Our starting design is a 123-residue nanobody modelled against the strands and adjoining loops of a Streptococcus phosphoglycerate mutase, or possibly one domain of it.

Target sequence: MHINNKVWFIRFEPNFQGDKKTILYNKSSGELYEVSEIYFHFLESIRNKKSCQDALKQRYNTENIDIEKIIQQIKGNLLNLGVILND

Starting design: EVQLVESGGGLVKPGGSLRLSCAASGFTLSNYIMAWFRQAPGKEREFVSAILPSGATVYADSVKGRFTISRDNAKNSLYLQMNSLRAEDTAVYYCAAVDRPGDGLPRATYGVWGQGTLVTVSS

Every structure and binding change here is a computed prediction, unconfirmed by measurement. Numbering runs sequentially along each chain and follows no antibody scheme.

The binder's I33 in CDR1, F47 in the framework, and A50 and V58 in CDR2 gather around target Y25. Nearby, binder L52 and S54 meet target E13. CDR3 follows the target strand from E31 to V35, with binder A108 hydrogen-bonded to target L32, backbone to backbone. Each variant is compared with the incumbent, the best design so far.

If S54E were adopted in CDR2, would it be worth keeping? No, predicted binding declines sharply. The serine hydrogen-bonds to target E13, and with glutamate the binder finds no reliable pose. The likely reason is that a small donor gives way to a longer side chain bringing negative charge up to another carboxylate.

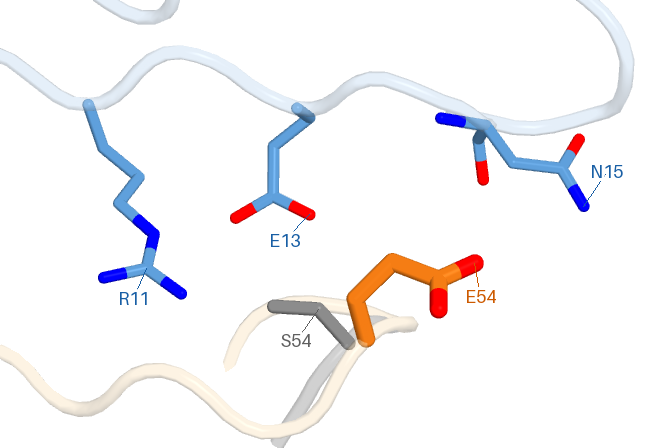
S54E is shown by target R11, E13 and N15, with the old side chain gray, the new one orange and target residues blue. Each close-up shows one of several predicted models, with close polar atoms joined by dashes; only those that persist from model to model count as bonds in the text.

Do you think L52V, A56W and G104V push affinity up or down? Far down, by prediction. In CDR2, L52 rests against target E13 and I23, and A56 against R11, while G104 in CDR3 only grazes target E34 and V35. Valine may fall short or tryptophan may crowd the surface, but the effects cannot be separated.

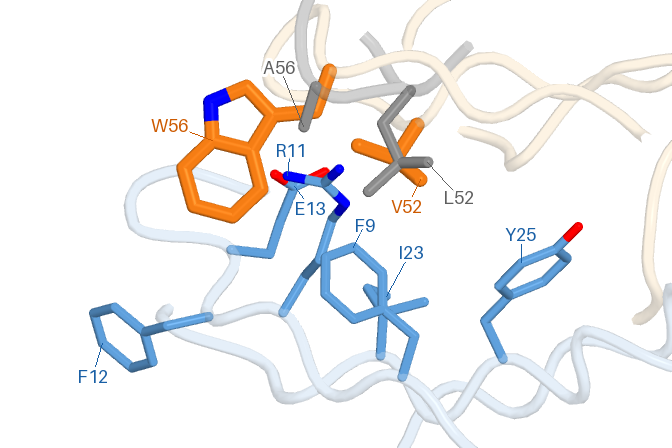
L52V and A56W appear with target R11, E13 and I23.

Are G104E, L105I and Y110F, all in CDR3, likely to strengthen binding? No, they are predicted to weaken it greatly. Binder Y110 hydrogen-bonds to target Y25 and the backbone of G30, and phenylalanine lacks the necessary hydroxyl. The variant also brings an acid near target E34 and reshapes a side chain touching target Y33, V35 and N77, so any of these may contribute.

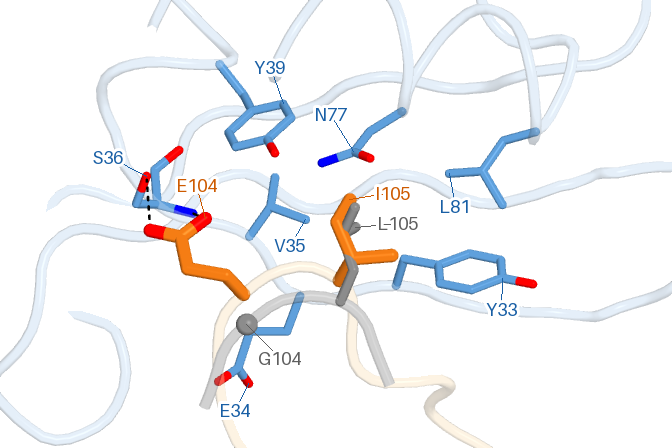
L105I and G104E are drawn beside target Y33, E34, V35 and N77.

Would S54A with Y110H be worth keeping? No, computed binding falls steeply. Alanine gives up the side-chain hydrogen bond to target E13. Histidine is shorter than tyrosine and may not reach target Y25 and G30, so polar anchors in both CDR2 and CDR3 are plausibly lost.

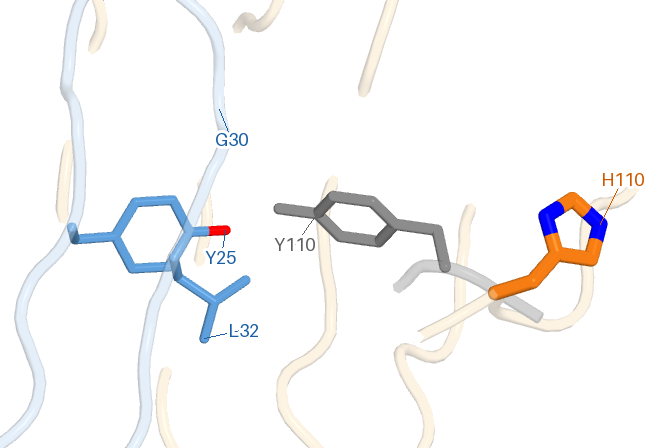
Y110H, laid onto the earlier design's pose, appears with target Y25, G30 and L32.

Which way do V58A and Y110V move affinity? A long way down, in the model. Binder V58 lies against target F9, Y25 and K27, and Y110 covers target L32 besides making its hydrogen bonds. Shrinking both probably strips away much of the enclosure around target Y25.

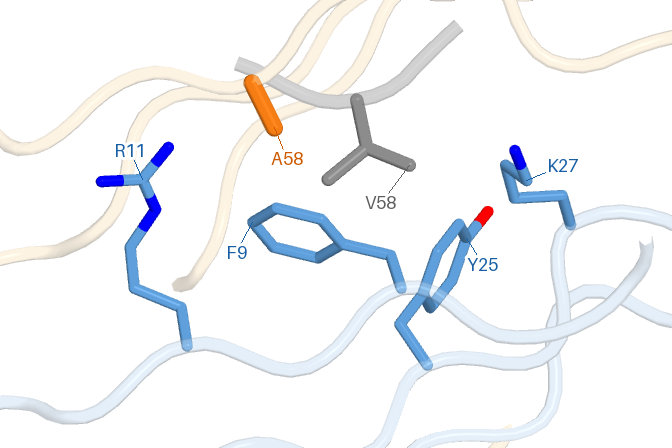
V58A is shown among target F9, Y25 and K27.

Is T57P with L105K likely to tighten binding? No, it is expected to be much weaker. Binder T57 merely brushes target F9, but proline could distort the CDR2 backbone beside V58. Lysine puts a charge where leucine meets target Y33, V35 and N77. With no dependable structure of the variant, both explanations remain guesses.

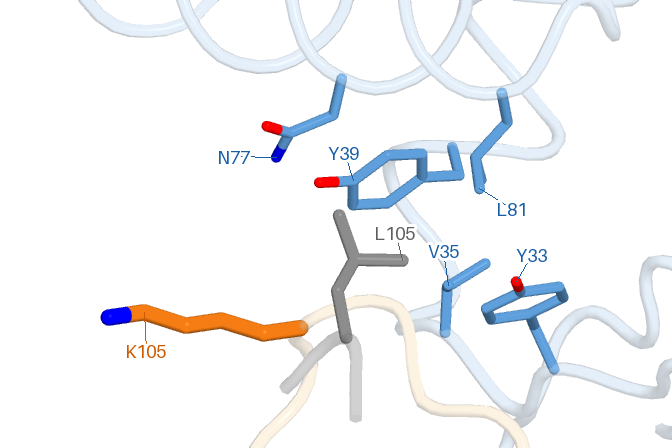
L105K is seen with target Y33, V35 and N77.

Suppose we adopt V58F, R100S and L105F: should they stay? No, modelled binding drops heavily. Binder R100 in CDR3 lies along target Q17 and hydrogen-bonds to it, a reach serine probably lacks. The phenylalanines may also be too bulky, at 58 against target F9 and Y25 and at 105 against target Y33.

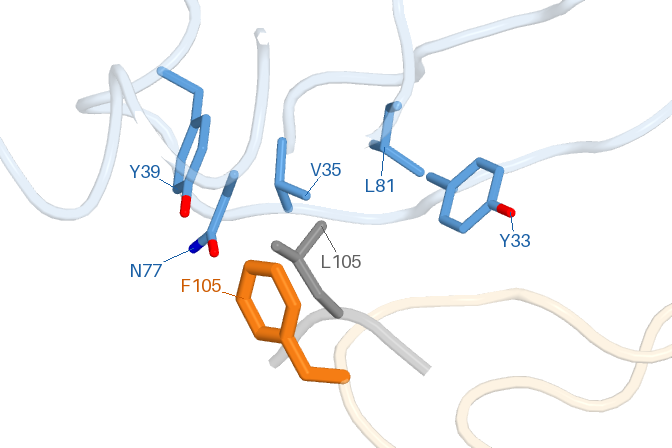
L105F is drawn near target Y33, V35 and N77.

What is your view of I33N with Y110P: affinity up or down? Down, and the predicted loss is large. Binder I33 offers a hydrocarbon surface to the rings of target F16 and Y25, which polar asparagine should suit poorly. Proline removes the ring and hydroxyl at 110 as well, so neither mutation can be singled out.

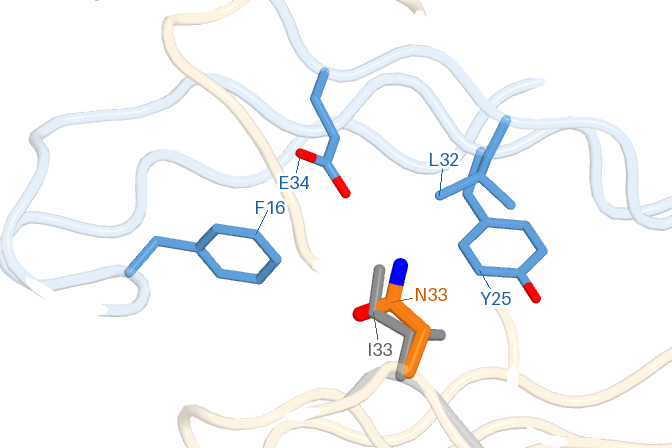
I33N, placed on the earlier design's pose, appears with target F16, Y25 and L32.

Is R107K in CDR3 likely to strengthen binding? Yes, predicted binding improves, and this variant becomes the incumbent. Lysine keeps the positive charge, the salt bridge to target E31 and the contact with Y33. Elsewhere, binder F37 gains contact with target G30, while binder L105 leaves target Y33. The binder may settle differently, but the contacts at 107 do not explain the gain.

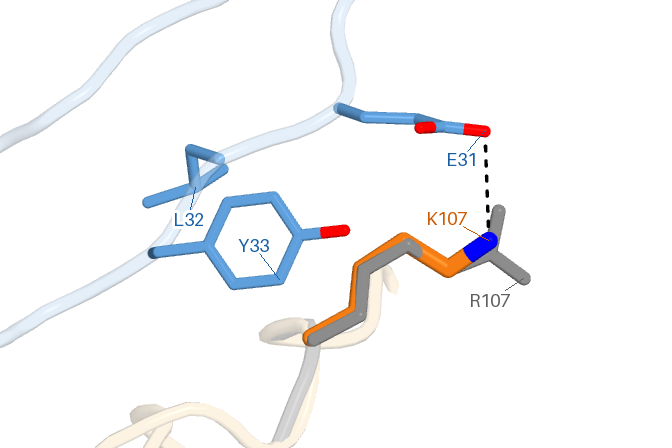
R107K is shown alongside target E31, L32 and Y33.

If Y32W, S54N and Y59R were added, would they earn their place? No, computed binding is far poorer. Binder Y32 in CDR1 has no lasting contact, and Y59 in CDR2 only skims target K27. Suspicion falls on the hydrogen bond from S54 to target E13, whose geometry asparagine may not match, though the other mutations could disturb their loops.

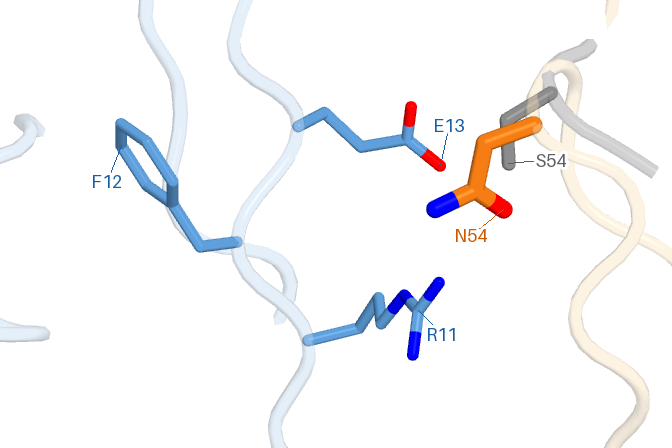
S54N appears next to target R11, F12 and E13.

Would you expect I33T to raise or lower affinity? It lowers predicted affinity severely. Threonine keeps isoleucine's branching but is shorter and carries a hydroxyl. Because this mutation comes alone, it is good evidence that target F16 and Y25 need a nonpolar partner of sufficient reach.

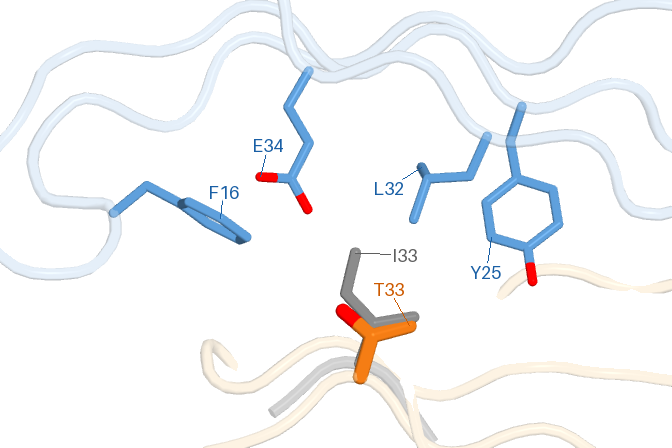
I33T is drawn with target F16, Y25 and L32.

Are L52F, V58F and A108Y likely to help binding? No, the prediction is much worse. Binder L52 touches target I23, V58 sits against target F9, Y25 and K27, and A108 is held close to target L32. Aromatic rings at all these places may prop the surfaces apart, though no trustworthy pose shows it.

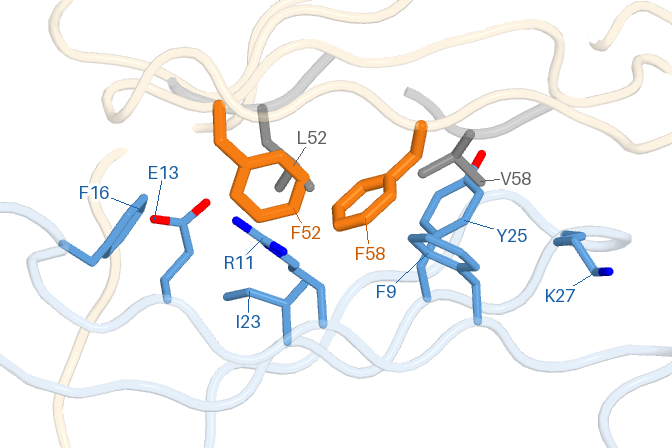
L52F and V58F are shown by target F9, I23, Y25 and K27.

Would V58F be worth keeping if paired with A108R? No, modelled binding declines drastically. Arginine brings length and charge beside nonpolar target L32. Phenylalanine again replaces a compact valine by target Y25; its repeated failure suggests limited room, but it always arrives with other mutations.

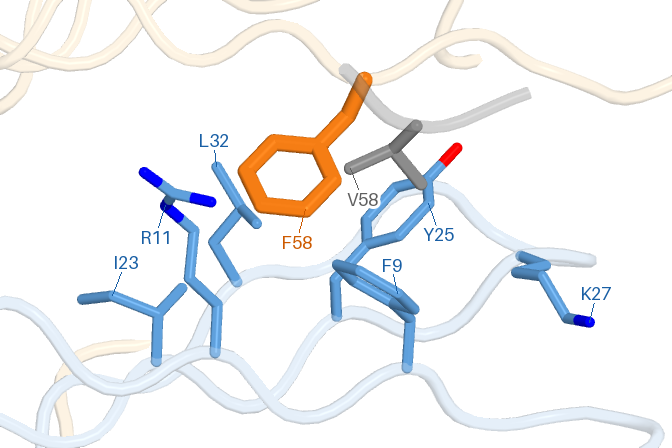
V58F is seen among target F9, Y25 and K27.

Where do D99T, L105G and K107R send affinity, up or down? Up, by prediction, and these CDR3 mutations pass into the new incumbent. Position 99 has no stable target contact before or after, glycine gives up leucine's contact with target N77, and the restored arginine keeps the salt bridge to target E31.

The new contacts belong to binder P106, which now leans on target Y33 and forms a backbone-to-backbone hydrogen bond with E34. Perhaps flexible glycine lets the loop lie closer to the strand, although no mutation is isolated here.

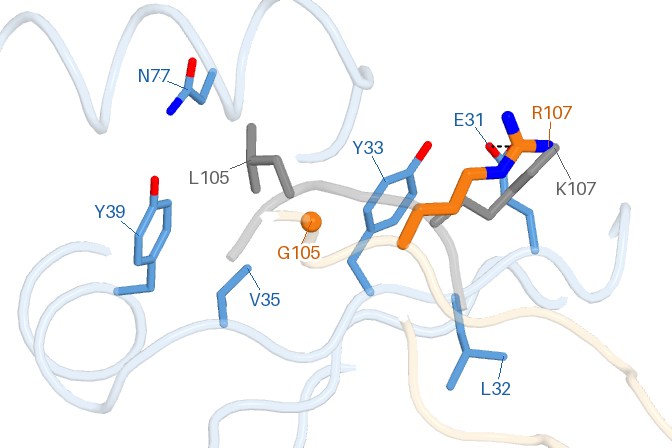
K107R and L105G appear with target E31, Y33 and N77.

Are S54I, R100Y and P106W likely to strengthen binding? No, a large loss is computed. Isoleucine cannot make serine's hydrogen bond to target E13. Tyrosine removes a positive charge near target K21, but also the salt bridge that binder R100 now makes with target E34. Tryptophan may additionally disturb the backbone pairing at 106.

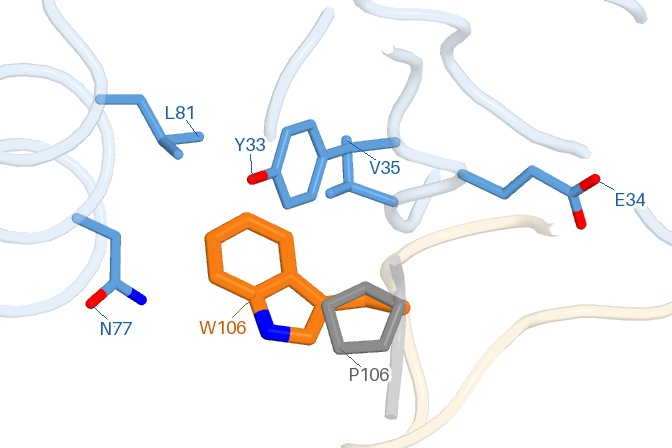
P106W is drawn beside target Y33, E34 and V35.

If we took on L52F, R100Y and R107F, would we keep them? No, predicted binding suffers badly. Replacing the arginines forfeits the salt bridges to target E34 and E31, leaving that acidic strand without those countercharges. Binder L52 now nestles among target R11, E13, I23 and Y25, where a rigid ring may fit poorly.

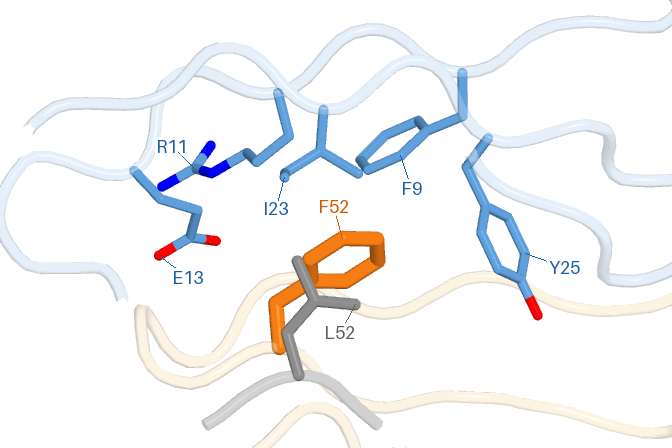
L52F is shown amid target R11, E13, I23 and Y25.

How would you call P106M with A108L: affinity up or down? Up, in the model, and the pair joins the incumbent. Alanine at 108 touches only target L32, whereas leucine also reaches F16, Y33 and E34. Methionine at 106 trades contact with target Y33 for V35, and both positions keep their backbone hydrogen bonds.

Elsewhere, binder I33 gains contact with target L32, binder R100 meets target F16, and binder S54 adds a backbone hydrogen bond to target E13, while binder N31 loses its bond to target Q17. Leucine filling a largely nonpolar space is a plausible source of the gain, though methionine may share in it.

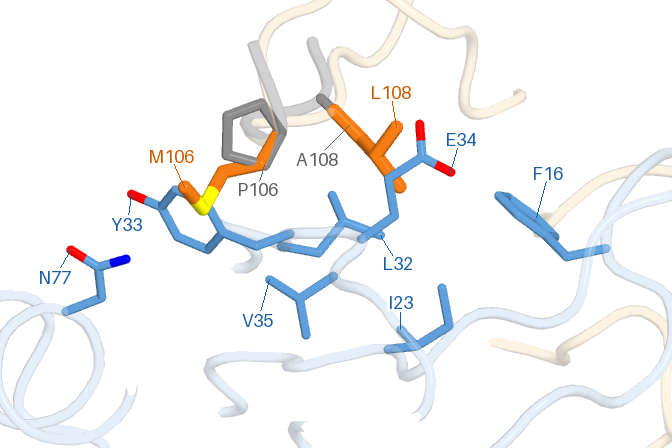
A108L and P106M are seen with target F16, L32, Y33, E34 and V35.

Is A56G with M106P likely to strengthen binding? No, it is predicted to be about neutral, so the incumbent stays. Proline returns to target Y33 and keeps the backbone bond to E34, suggesting that this bond matters more than the choice between these side chains. Glycine nearly loses touch with target R11, perhaps offset as binder S54 hydrogen-bonds to that arginine and binder L52 reaches target F9.

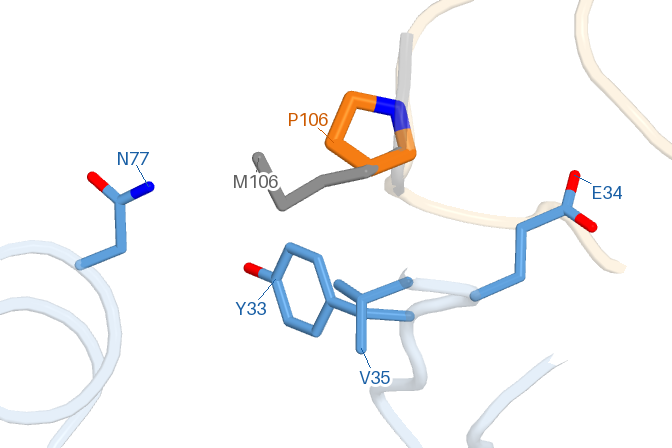
M106P appears alongside target Y33, E34 and V35.

Would Y32S, L52R and L108W be worth adopting? No, computed binding declines steeply. Binder Y32 now rests on target Q17, which serine may not reach. Arginine at 52 could pair with target E13, but would also face positive R11 and nonpolar I23. Tryptophan may overfill leucine's place by target F16 and L32. Any of these could be responsible.

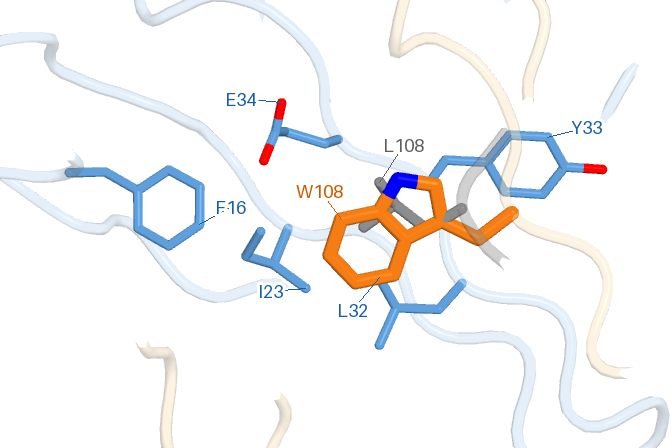
L108W is drawn among target F16, L32, Y33 and E34.

The best design overall is therefore the incumbent formed by adding P106M and A108L. It also carries D99T and L105G, with position 107 back at its original arginine. Its predicted binding is far better than the start's, and its interface is modelled with confidence.

Final design: EVQLVESGGGLVKPGGSLRLSCAASGFTLSNYIMAWFRQAPGKEREFVSAILPSGATVYADSVKGRFTISRDNAKNSLYLQMNSLRAEDTAVYYCAAVTRPGDGGMRLTYGVWGQGTLVTVSS

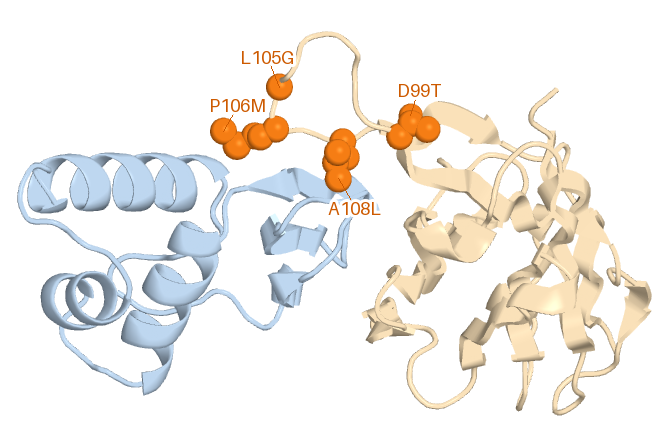
The whole final complex shows the target in pale blue, the binder in pale orange and the side chains that differ from the start as orange spheres.

So what does this target want? The predictions favor medium-sized aliphatic side chains over its nonpolar patch of F9, F16, I23, Y25 and L32: binder I33, L52, V58 and L108, supported by F47 and A50. Around these they favor hydroxyls at binder S54, for target E13, and Y110, for target Y25 and G30. They also favor a CDR3 whose backbone pairs with target E34 and L32 through positions 106 and 108, with glycine at 105 and either proline or methionine at 106. Positive charges complement that strand's acids, with binder R100 facing target E34 and nearby D19, and arginine or lysine at 107 facing target E31.

The clearest things to avoid, by prediction, are glutamate at binder position 54 and a small polar residue at 33. Less certainly, since the mutations come in groups, the predictions disfavor aromatic bulk at 52, 56, 58 or 108, arginine at 52 or 108, replacing Y110, and removing the positive charges that face the target's acidic strand.